The target is a bacterial RNA-binding S4 domain-containing protein, possibly a single domain of a longer chain. The site engaged by the nanobody comprises one face of a helix and the neighbouring loops, where acidic side chains lie among leucines and exposed backbone groups.

Target sequence: MPENRIKITTEFIKLDALLKFASLVGSGGEAKQLIQDGEVRVNGEVCTMRGKKIRPGDSVELDGQKVIVE

Starting nanobody: QVQLQESGGGLVQAGGSLRLSCTTSGFDDSVRKMSWFRQAPGEEREFVGEIRIYGGRTRYADSVKGRFTISRDNAKNTFYLQMNSLKTEDTAVYYCARSRKSSWRSTSPEYFDPWGQGTQVTVSS

The predicted pose of the binder on its target:
């Protein structure tokens, strides 16, 4: 199964920024909507916090696409 | 198998209004959004607008924004396209389609299954 891996050079990236950076959404506004509507999973669990800090080792999923941060 | 059926098309004068319906024959909880497309003769299918099933948020193509509104009835088996201030450029066959993807980036035709058969809207001057 293909994995989409994204390297970050900071301690973390906020969930809404990650979705935009990984090109899973078209805008930060869309990221906020999808997160708040319960469409996004972090480490297998639904996350509704757009500002959730995503760190190396975390995984994020939207629309059947999975991103692993490293 | 879930089926989609559009209705409400017809002939209307420019400046007029028309309401299209899209009725689904079954229940499928994997659907994330419903979309309206249109196709004029000799042109490719054009996105019109869509509504997310969860959250009810909508978006529209710039060419129809402010004139068209998508809504869903309380039974949740019918979606509507209210078309106001119609222009001759709105003449097309209108289709509804559904997708299991929620992101508005996912607008390629391969993300939609099934499609309705289409309903003709003709706007005369």
């Amino acid at each position: 199964m293909p994995e989409n891996r994204i390297k970050i050079t900071t301690e973390f990236i906020k969930l809404d920024a990650l979705l935009k950076f990984a090109s899973l959404v078209g805008s930060g506004g869309e990221a906020k909507q999808l997160i708040q509507d319960g469409e996004v999973r972090v480490n297998g669990e639904v996350c509704t916090m757009r500002g959730k800090k995503i760190r190396p080792g975390d995984s994020v999923e939207l629309d059947g696409q999975k991103v692993i941060v490293e | 198998q879930v089926q989609l059926q559009e209705s409400g098309g017809g002939l209307v004068q420019a400046g007029g209004s028309l309401r299209l319906s899209c009725t689904t024959s079954g229940f499928d909880d994997s659907v994330r959004k419903m979309s309206w497309f249109r196709q004029a003769p000799g042109e490719e299918r054009e996105f019109v607008g869509e509504i997310r099933i969860y959250g009810g948020r909508t978006r529209y193509a710039d060419s129809v924004k402010g004139r068209f509104t998508i809504s869903r009835d309380n039974a949740k088996n019918t979606f509507y396209l209210q078309m106001n201030s119609l222009k001759t450029e709105d003449t097309a066959v209108y289709y509804c389609a559904r997708s299991r993807k929620s992101s508005w980036r996912s607008t390629s035709p391969e993300y939609f299954d099934p499609w309705g058969q289409g309903t003709q809207v003709t706007v005369s001057s």

All structures and effects on binding described here come from computation rather than measurement. Residues are numbered sequentially along each chain, not by an antibody scheme, and every mutation is in the binder.

In the starting design, which is the initial lead, binder R32 in CDR1 forms a salt bridge with target E39, while R52 and R57 in CDR2 pair with target E30 and D37, respectively. The binder's CDR3 segment from K101 to R105 hydrogen-bonds to target E30 and D63 and to the backbone of target S23 and L24.

The first variant, W104→R in CDR3, weakens the modelled interaction. The tryptophan lies against target E30 and hydrogen-bonds to it through the binder backbone, whereas the arginine variant cannot be placed reliably. Although a positive charge might seem suited to a glutamate neighbour, the broad indole ring probably supplies packing that a flexible arginine cannot replace.

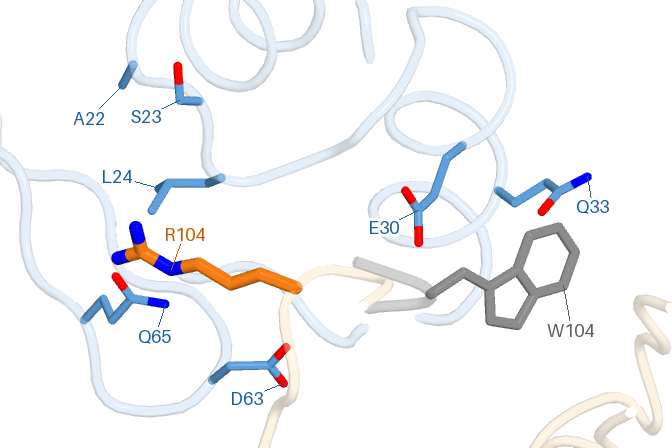
W104→R is overlaid on the lead's pose near target L24, E30 and Q33, with the old side chain in gray, the new one in orange and target residues in blue. Only one of the repeated predictions is pictured each time, with dashes for its possible hydrogen bonds; the text follows the consensus of the predictions, so the two can differ.

With G55→R in CDR2, the predicted interaction also gets weaker. The glycine only grazes target D37, and the variant has no dependable pose, so contacts do not explain the loss. Glycine may permit a loop conformation that is less accessible to residues with side chains.

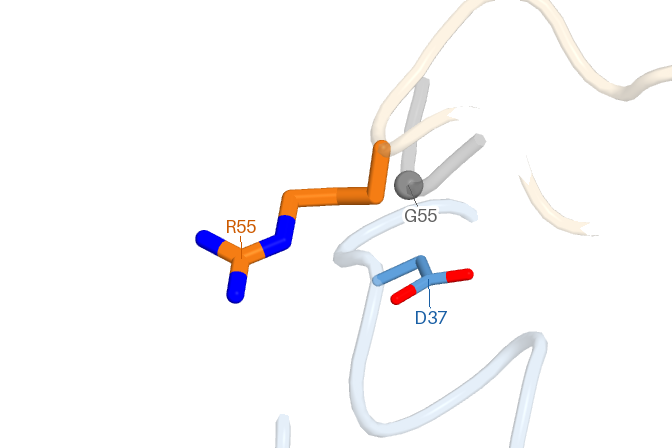
G55→R is superimposed on the lead's pose beside target D37.

S103→H in CDR3 lowers the computed binding strength. The serine hydrogen-bonds to target E30 and the backbone of target L24, and its own backbone bonds to target D63. No convincing arrangement emerges for histidine, whose ring may be too bulky for a space that suits a small hydroxyl group.

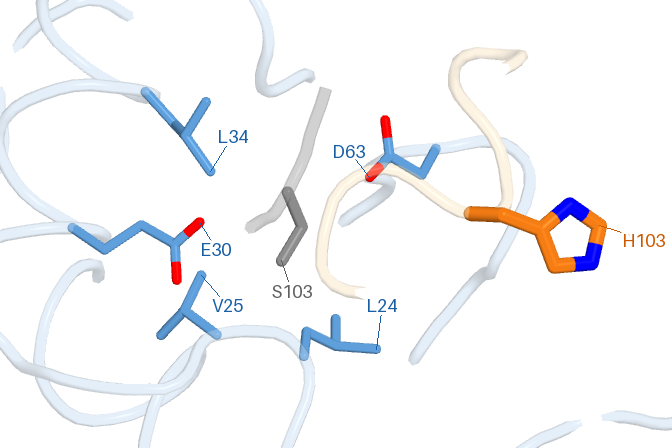
S103→H is laid onto the lead's pose among target L24, E30 and D63.

The CDR2 mutation Y54→R strengthens the modelled interaction. Where tyrosine makes only marginal contact with target D37 and E39, arginine rests against E39, forms a salt bridge with it and hydrogen-bonds to the backbone of target G38. Its long side chain and guanidinium group appear well matched to a patch offering both a carboxylate and a backbone acceptor. This variant becomes the current lead.

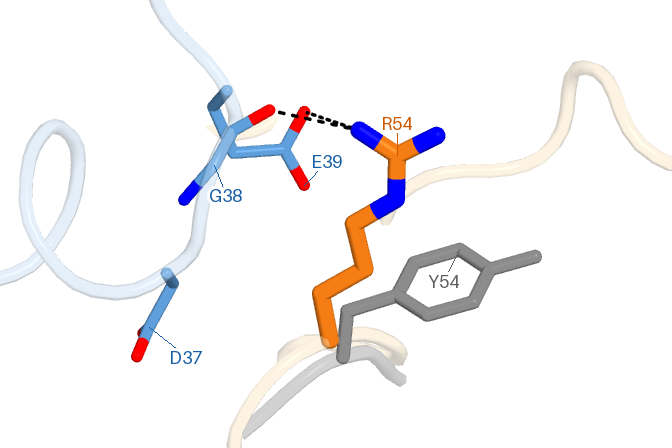
Y54→R is shown with target D37, G38 and E39.

Introducing S103→D into this lead makes the predicted interaction much weaker. The serine's bonds to target L24, E30 and D63 give way to an uncertain binding geometry. Aspartate would bring a negative charge close to two target carboxylates and cannot normally donate a side-chain hydrogen bond, either of which could account for the loss.

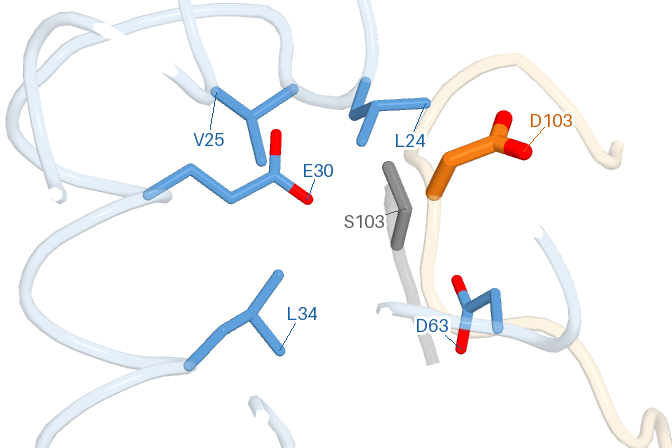
S103→D is overlaid on the lead's pose near target L24, E30 and D63.

The modelled interaction weakens with R54→F. Phenylalanine has neither the charge for a salt bridge with target E39 nor a side-chain donor for the backbone of target G38. Its own placement is uncertain, but the loss of these polar contacts is a plausible cause.

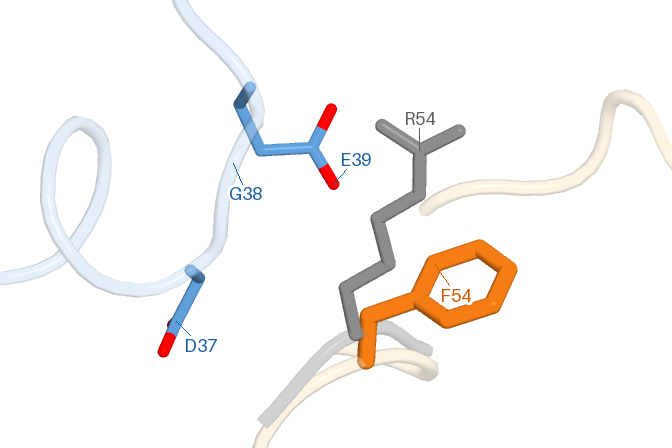
R54→F is shown beside target D37, G38 and E39.

R54→L, at the same position, greatly reduces predicted binding. Leucine likewise cannot reproduce the arginine's bonds to target G38 and E39, suggesting that hydrophobic bulk is a poor substitute here. Without a trustworthy pose, it is unclear why the penalty exceeds that for phenylalanine.

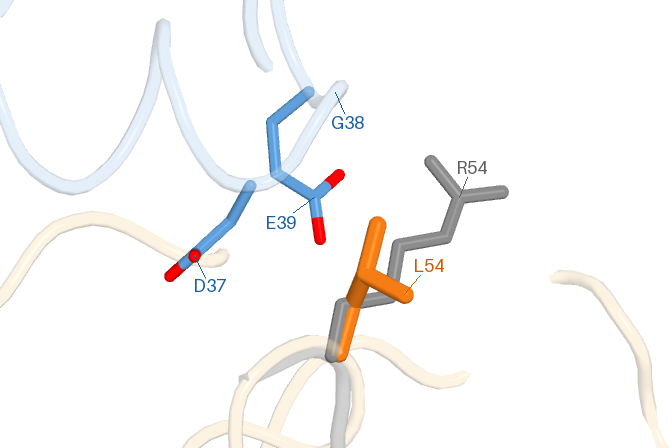
R54→L is superimposed on the lead's pose next to target D37, G38 and E39.

The double variant R54→K/S102→R has a much weaker modelled interaction. In the current lead, binder R54 engages target G38 and E39, while binder S102 sits against E39 and bonds to target D63 through both backbone and side chain. The variant's contacts are unresolved. Lysine keeps the charge but has less reach than arginine, and arginine at 102 may crowd the interface, although the two effects cannot be separated.

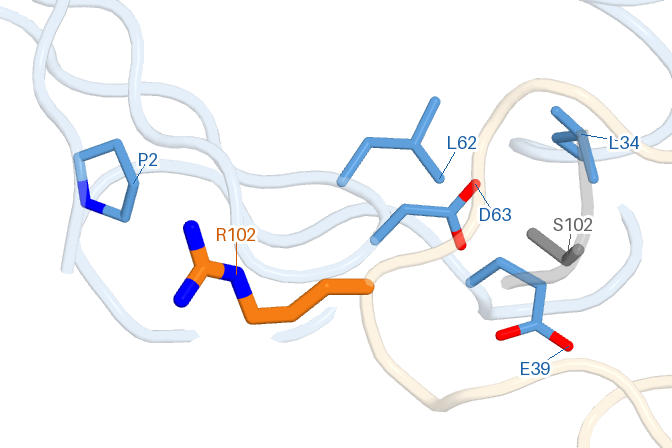
S102→R from the double variant is laid onto the lead's pose near target L34, E39 and D63.

On its own, S102→D sharply weakens the computed interaction. The serine lies between target E39 and D63, so an aspartate here would be flanked by like charges. Repulsion is a reasonable inference, though there is no reliable structure of the variant to support it.

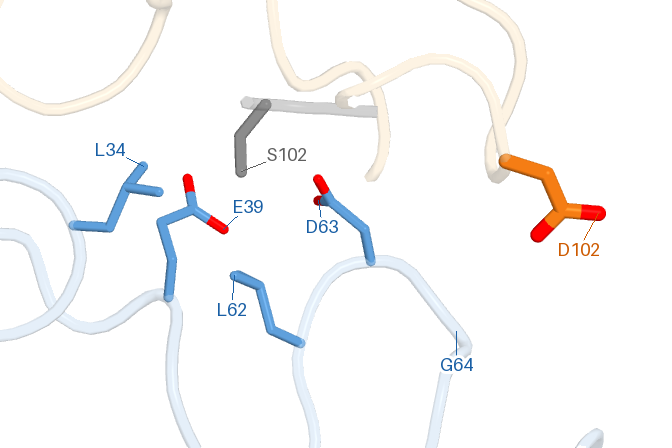
S102→D is overlaid on the lead's pose among target L34, E39 and D63.

Combining R57→S/S102→Y leaves the modelled interaction far weaker. Serine cannot preserve the salt bridge from binder R57 to target D37 and offers less surface to target Q33, while tyrosine puts a large ring where binder S102 meets target E39 and D63. The complex is not predicted with confidence, and either mutation could be responsible.

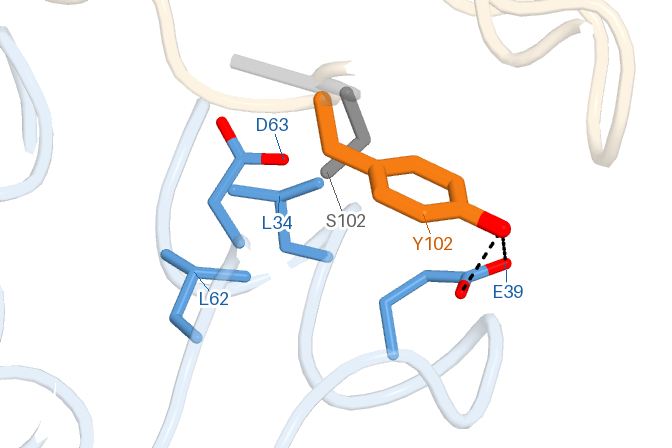
S102→Y from the double variant is shown with target L34, E39 and D63.

Predicted binding falls steeply with R54→Y/W104→E. The first mutation gives up the arginine that bonds to target G38 and E39, and the second replaces the ring lying against target E30 with a like-charged carboxylate. Both may contribute, but the variant has no well-defined pose and their shares are unknown.

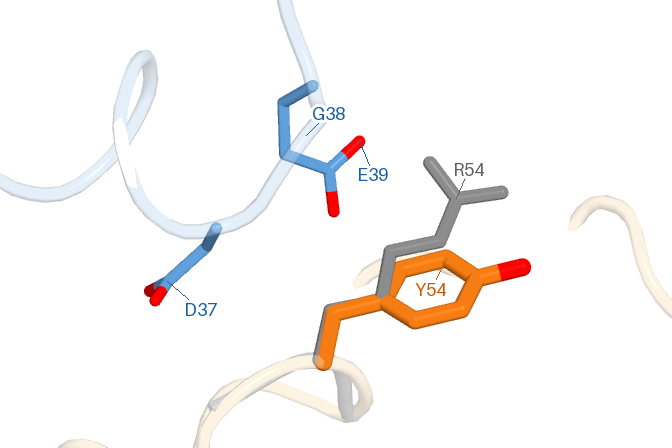
R54→Y from the double variant is superimposed on the lead's pose beside target D37, G38 and E39.

R52→K in CDR2 makes the modelled interaction much weaker. The arginine forms a salt bridge with target E30, hydrogen-bonds to target Q33 and lies against target L34. Lysine retains the charge but yields no reliable placement, suggesting that this position depends on the reach and flat, multi-donor end of arginine to engage the helix.

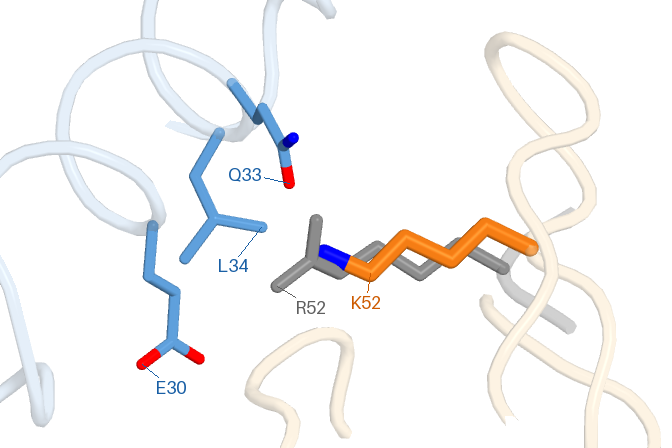
R52→K is shown with target E30, Q33 and L34.

In CDR1, R32→Y causes a large drop in computed binding strength. It removes the charge that pairs with target E39, and no replacement contacts can be assigned with confidence. Binder R54, which also pairs with E39 in the current lead, apparently does not make R32 dispensable.

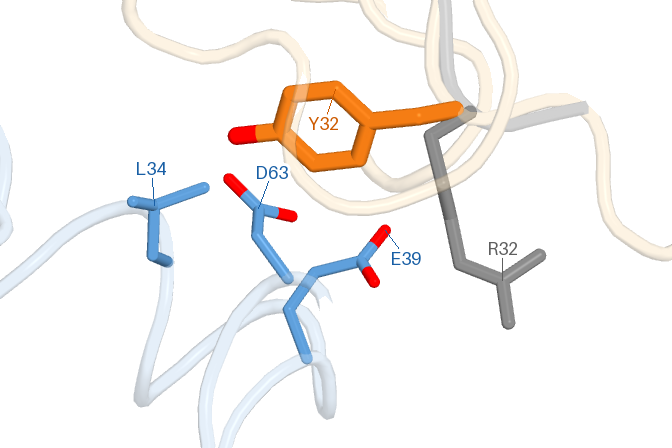
R32→Y is laid onto the lead's pose near target L34, E39 and D63.

With R52→V, the modelled interaction again becomes far weaker. The variant's geometry is uncertain, but a short, nonpolar valine cannot make the arginine's bonds to target E30 and Q33 and may fall short of target L34. Together with the lysine result, this points to a specific preference for arginine.

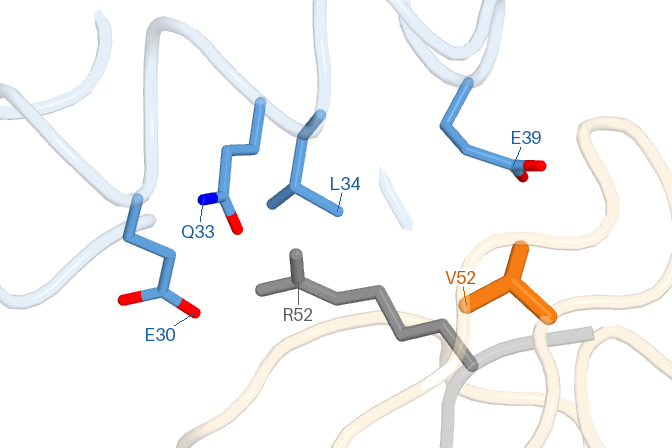
R52→V is shown near target E30, Q33 and L34.

The pair R57→N/S102→A makes the modelled interaction stronger. Binder N57 still lies against target Q33 but lacks the salt bridge to target D37. Binder A102 keeps the contact with target E39 and the backbone hydrogen bond to target D63, losing only the bond made by the serine hydroxyl. The contacts alone therefore do not explain the gain. The lost polar interactions may have been worth less than the cost of stripping water from the groups involved, but neither mutation is tested alone. Both are carried forward in the current lead.

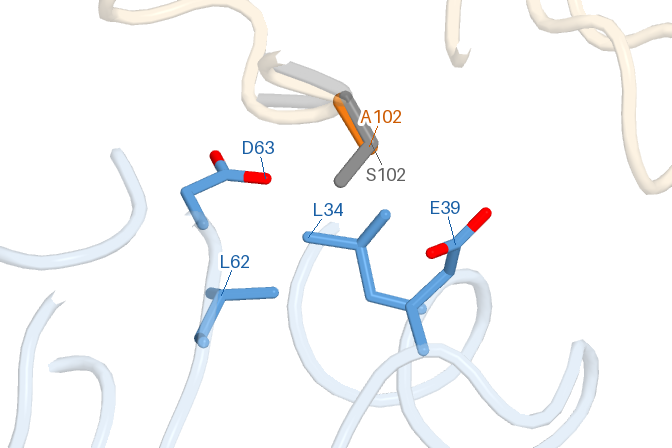
S102→A from the double variant is shown among target L34, E39 and D63.

In this new background, the reversion R54→Y weakens the predicted interaction. The salt bridge and packing with target E39 and the hydrogen bond to target G38 disappear, leaving tyrosine just brushing target D37 and E39. This mirrors the forward mutation and supports a direct contribution from the arginine, which is retained.

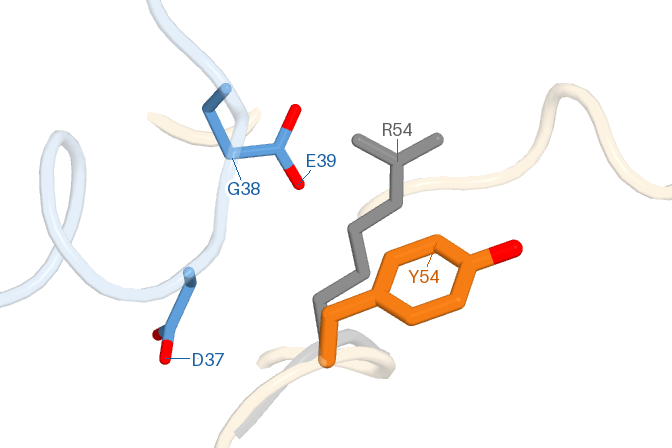
R54→Y is shown next to target D37, G38 and E39.

S106→Y in CDR3 gives a stronger modelled interaction. The serine scarcely reaches target D63, whereas tyrosine packs against it. Elsewhere, binder S103 loses its hydrogen bond to the backbone of target L24, so the added packing seems to outweigh a small rearrangement of contacts. The mutation is kept.

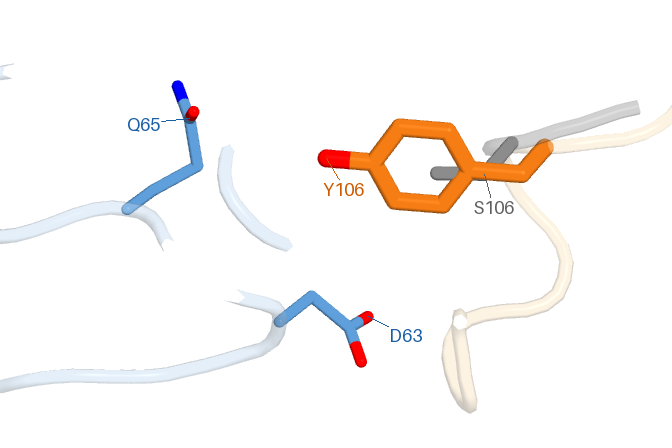
S106→Y is shown with target D63 and Q65.

The best design overall carries Y54→R/R57→N/S102→A/S106→Y. Its modelled interaction is much stronger than that of the starting nanobody, and its interface is predicted with moderate confidence.

Final sequence: QVQLQESGGGLVQAGGSLRLSCTTSGFDDSVRKMSWFRQAPGEEREFVGEIRIRGGNTRYADSVKGRFTISRDNAKNTFYLQMNSLKTEDTAVYYCARSRKASWRYTSPEYFDPWGQGTQVTVSS

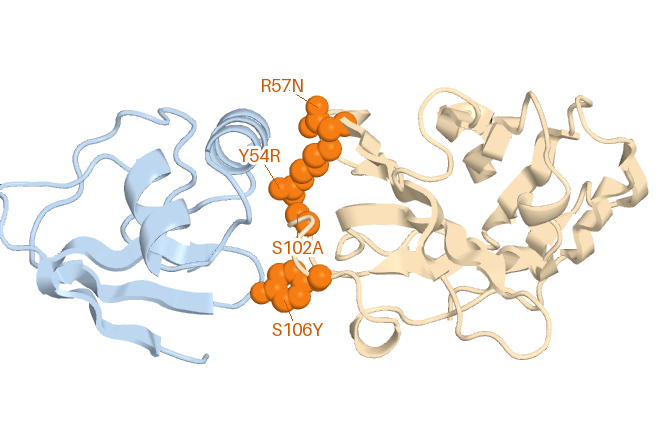
The whole final complex is shown with the target in pale blue, the binder in pale orange and the side chains that differ from the start as orange spheres.

For this target, the predictions favor arginine at binder positions 32 and 54, facing target E39, and at 52, spanning target E30, Q33 and L34. Positive charge alone is insufficient: lysine does not substitute at 52, arginine is unfavorable at 55 and 104, and asparagine can replace R57, at least alongside A102. In the binder's CDR3, the preferred pattern is a small residue at 102, serine at 103, tryptophan at 104 against target E30 and tyrosine at 106 against target D63, with K101 and R105 bonding to the target backbone. The predictions argue against acidic or bulky side chains at binder positions 102 and 103, against replacing G55 or W104, and against exchanging the arginines at 32, 52 and 54 for aliphatic or aromatic residues.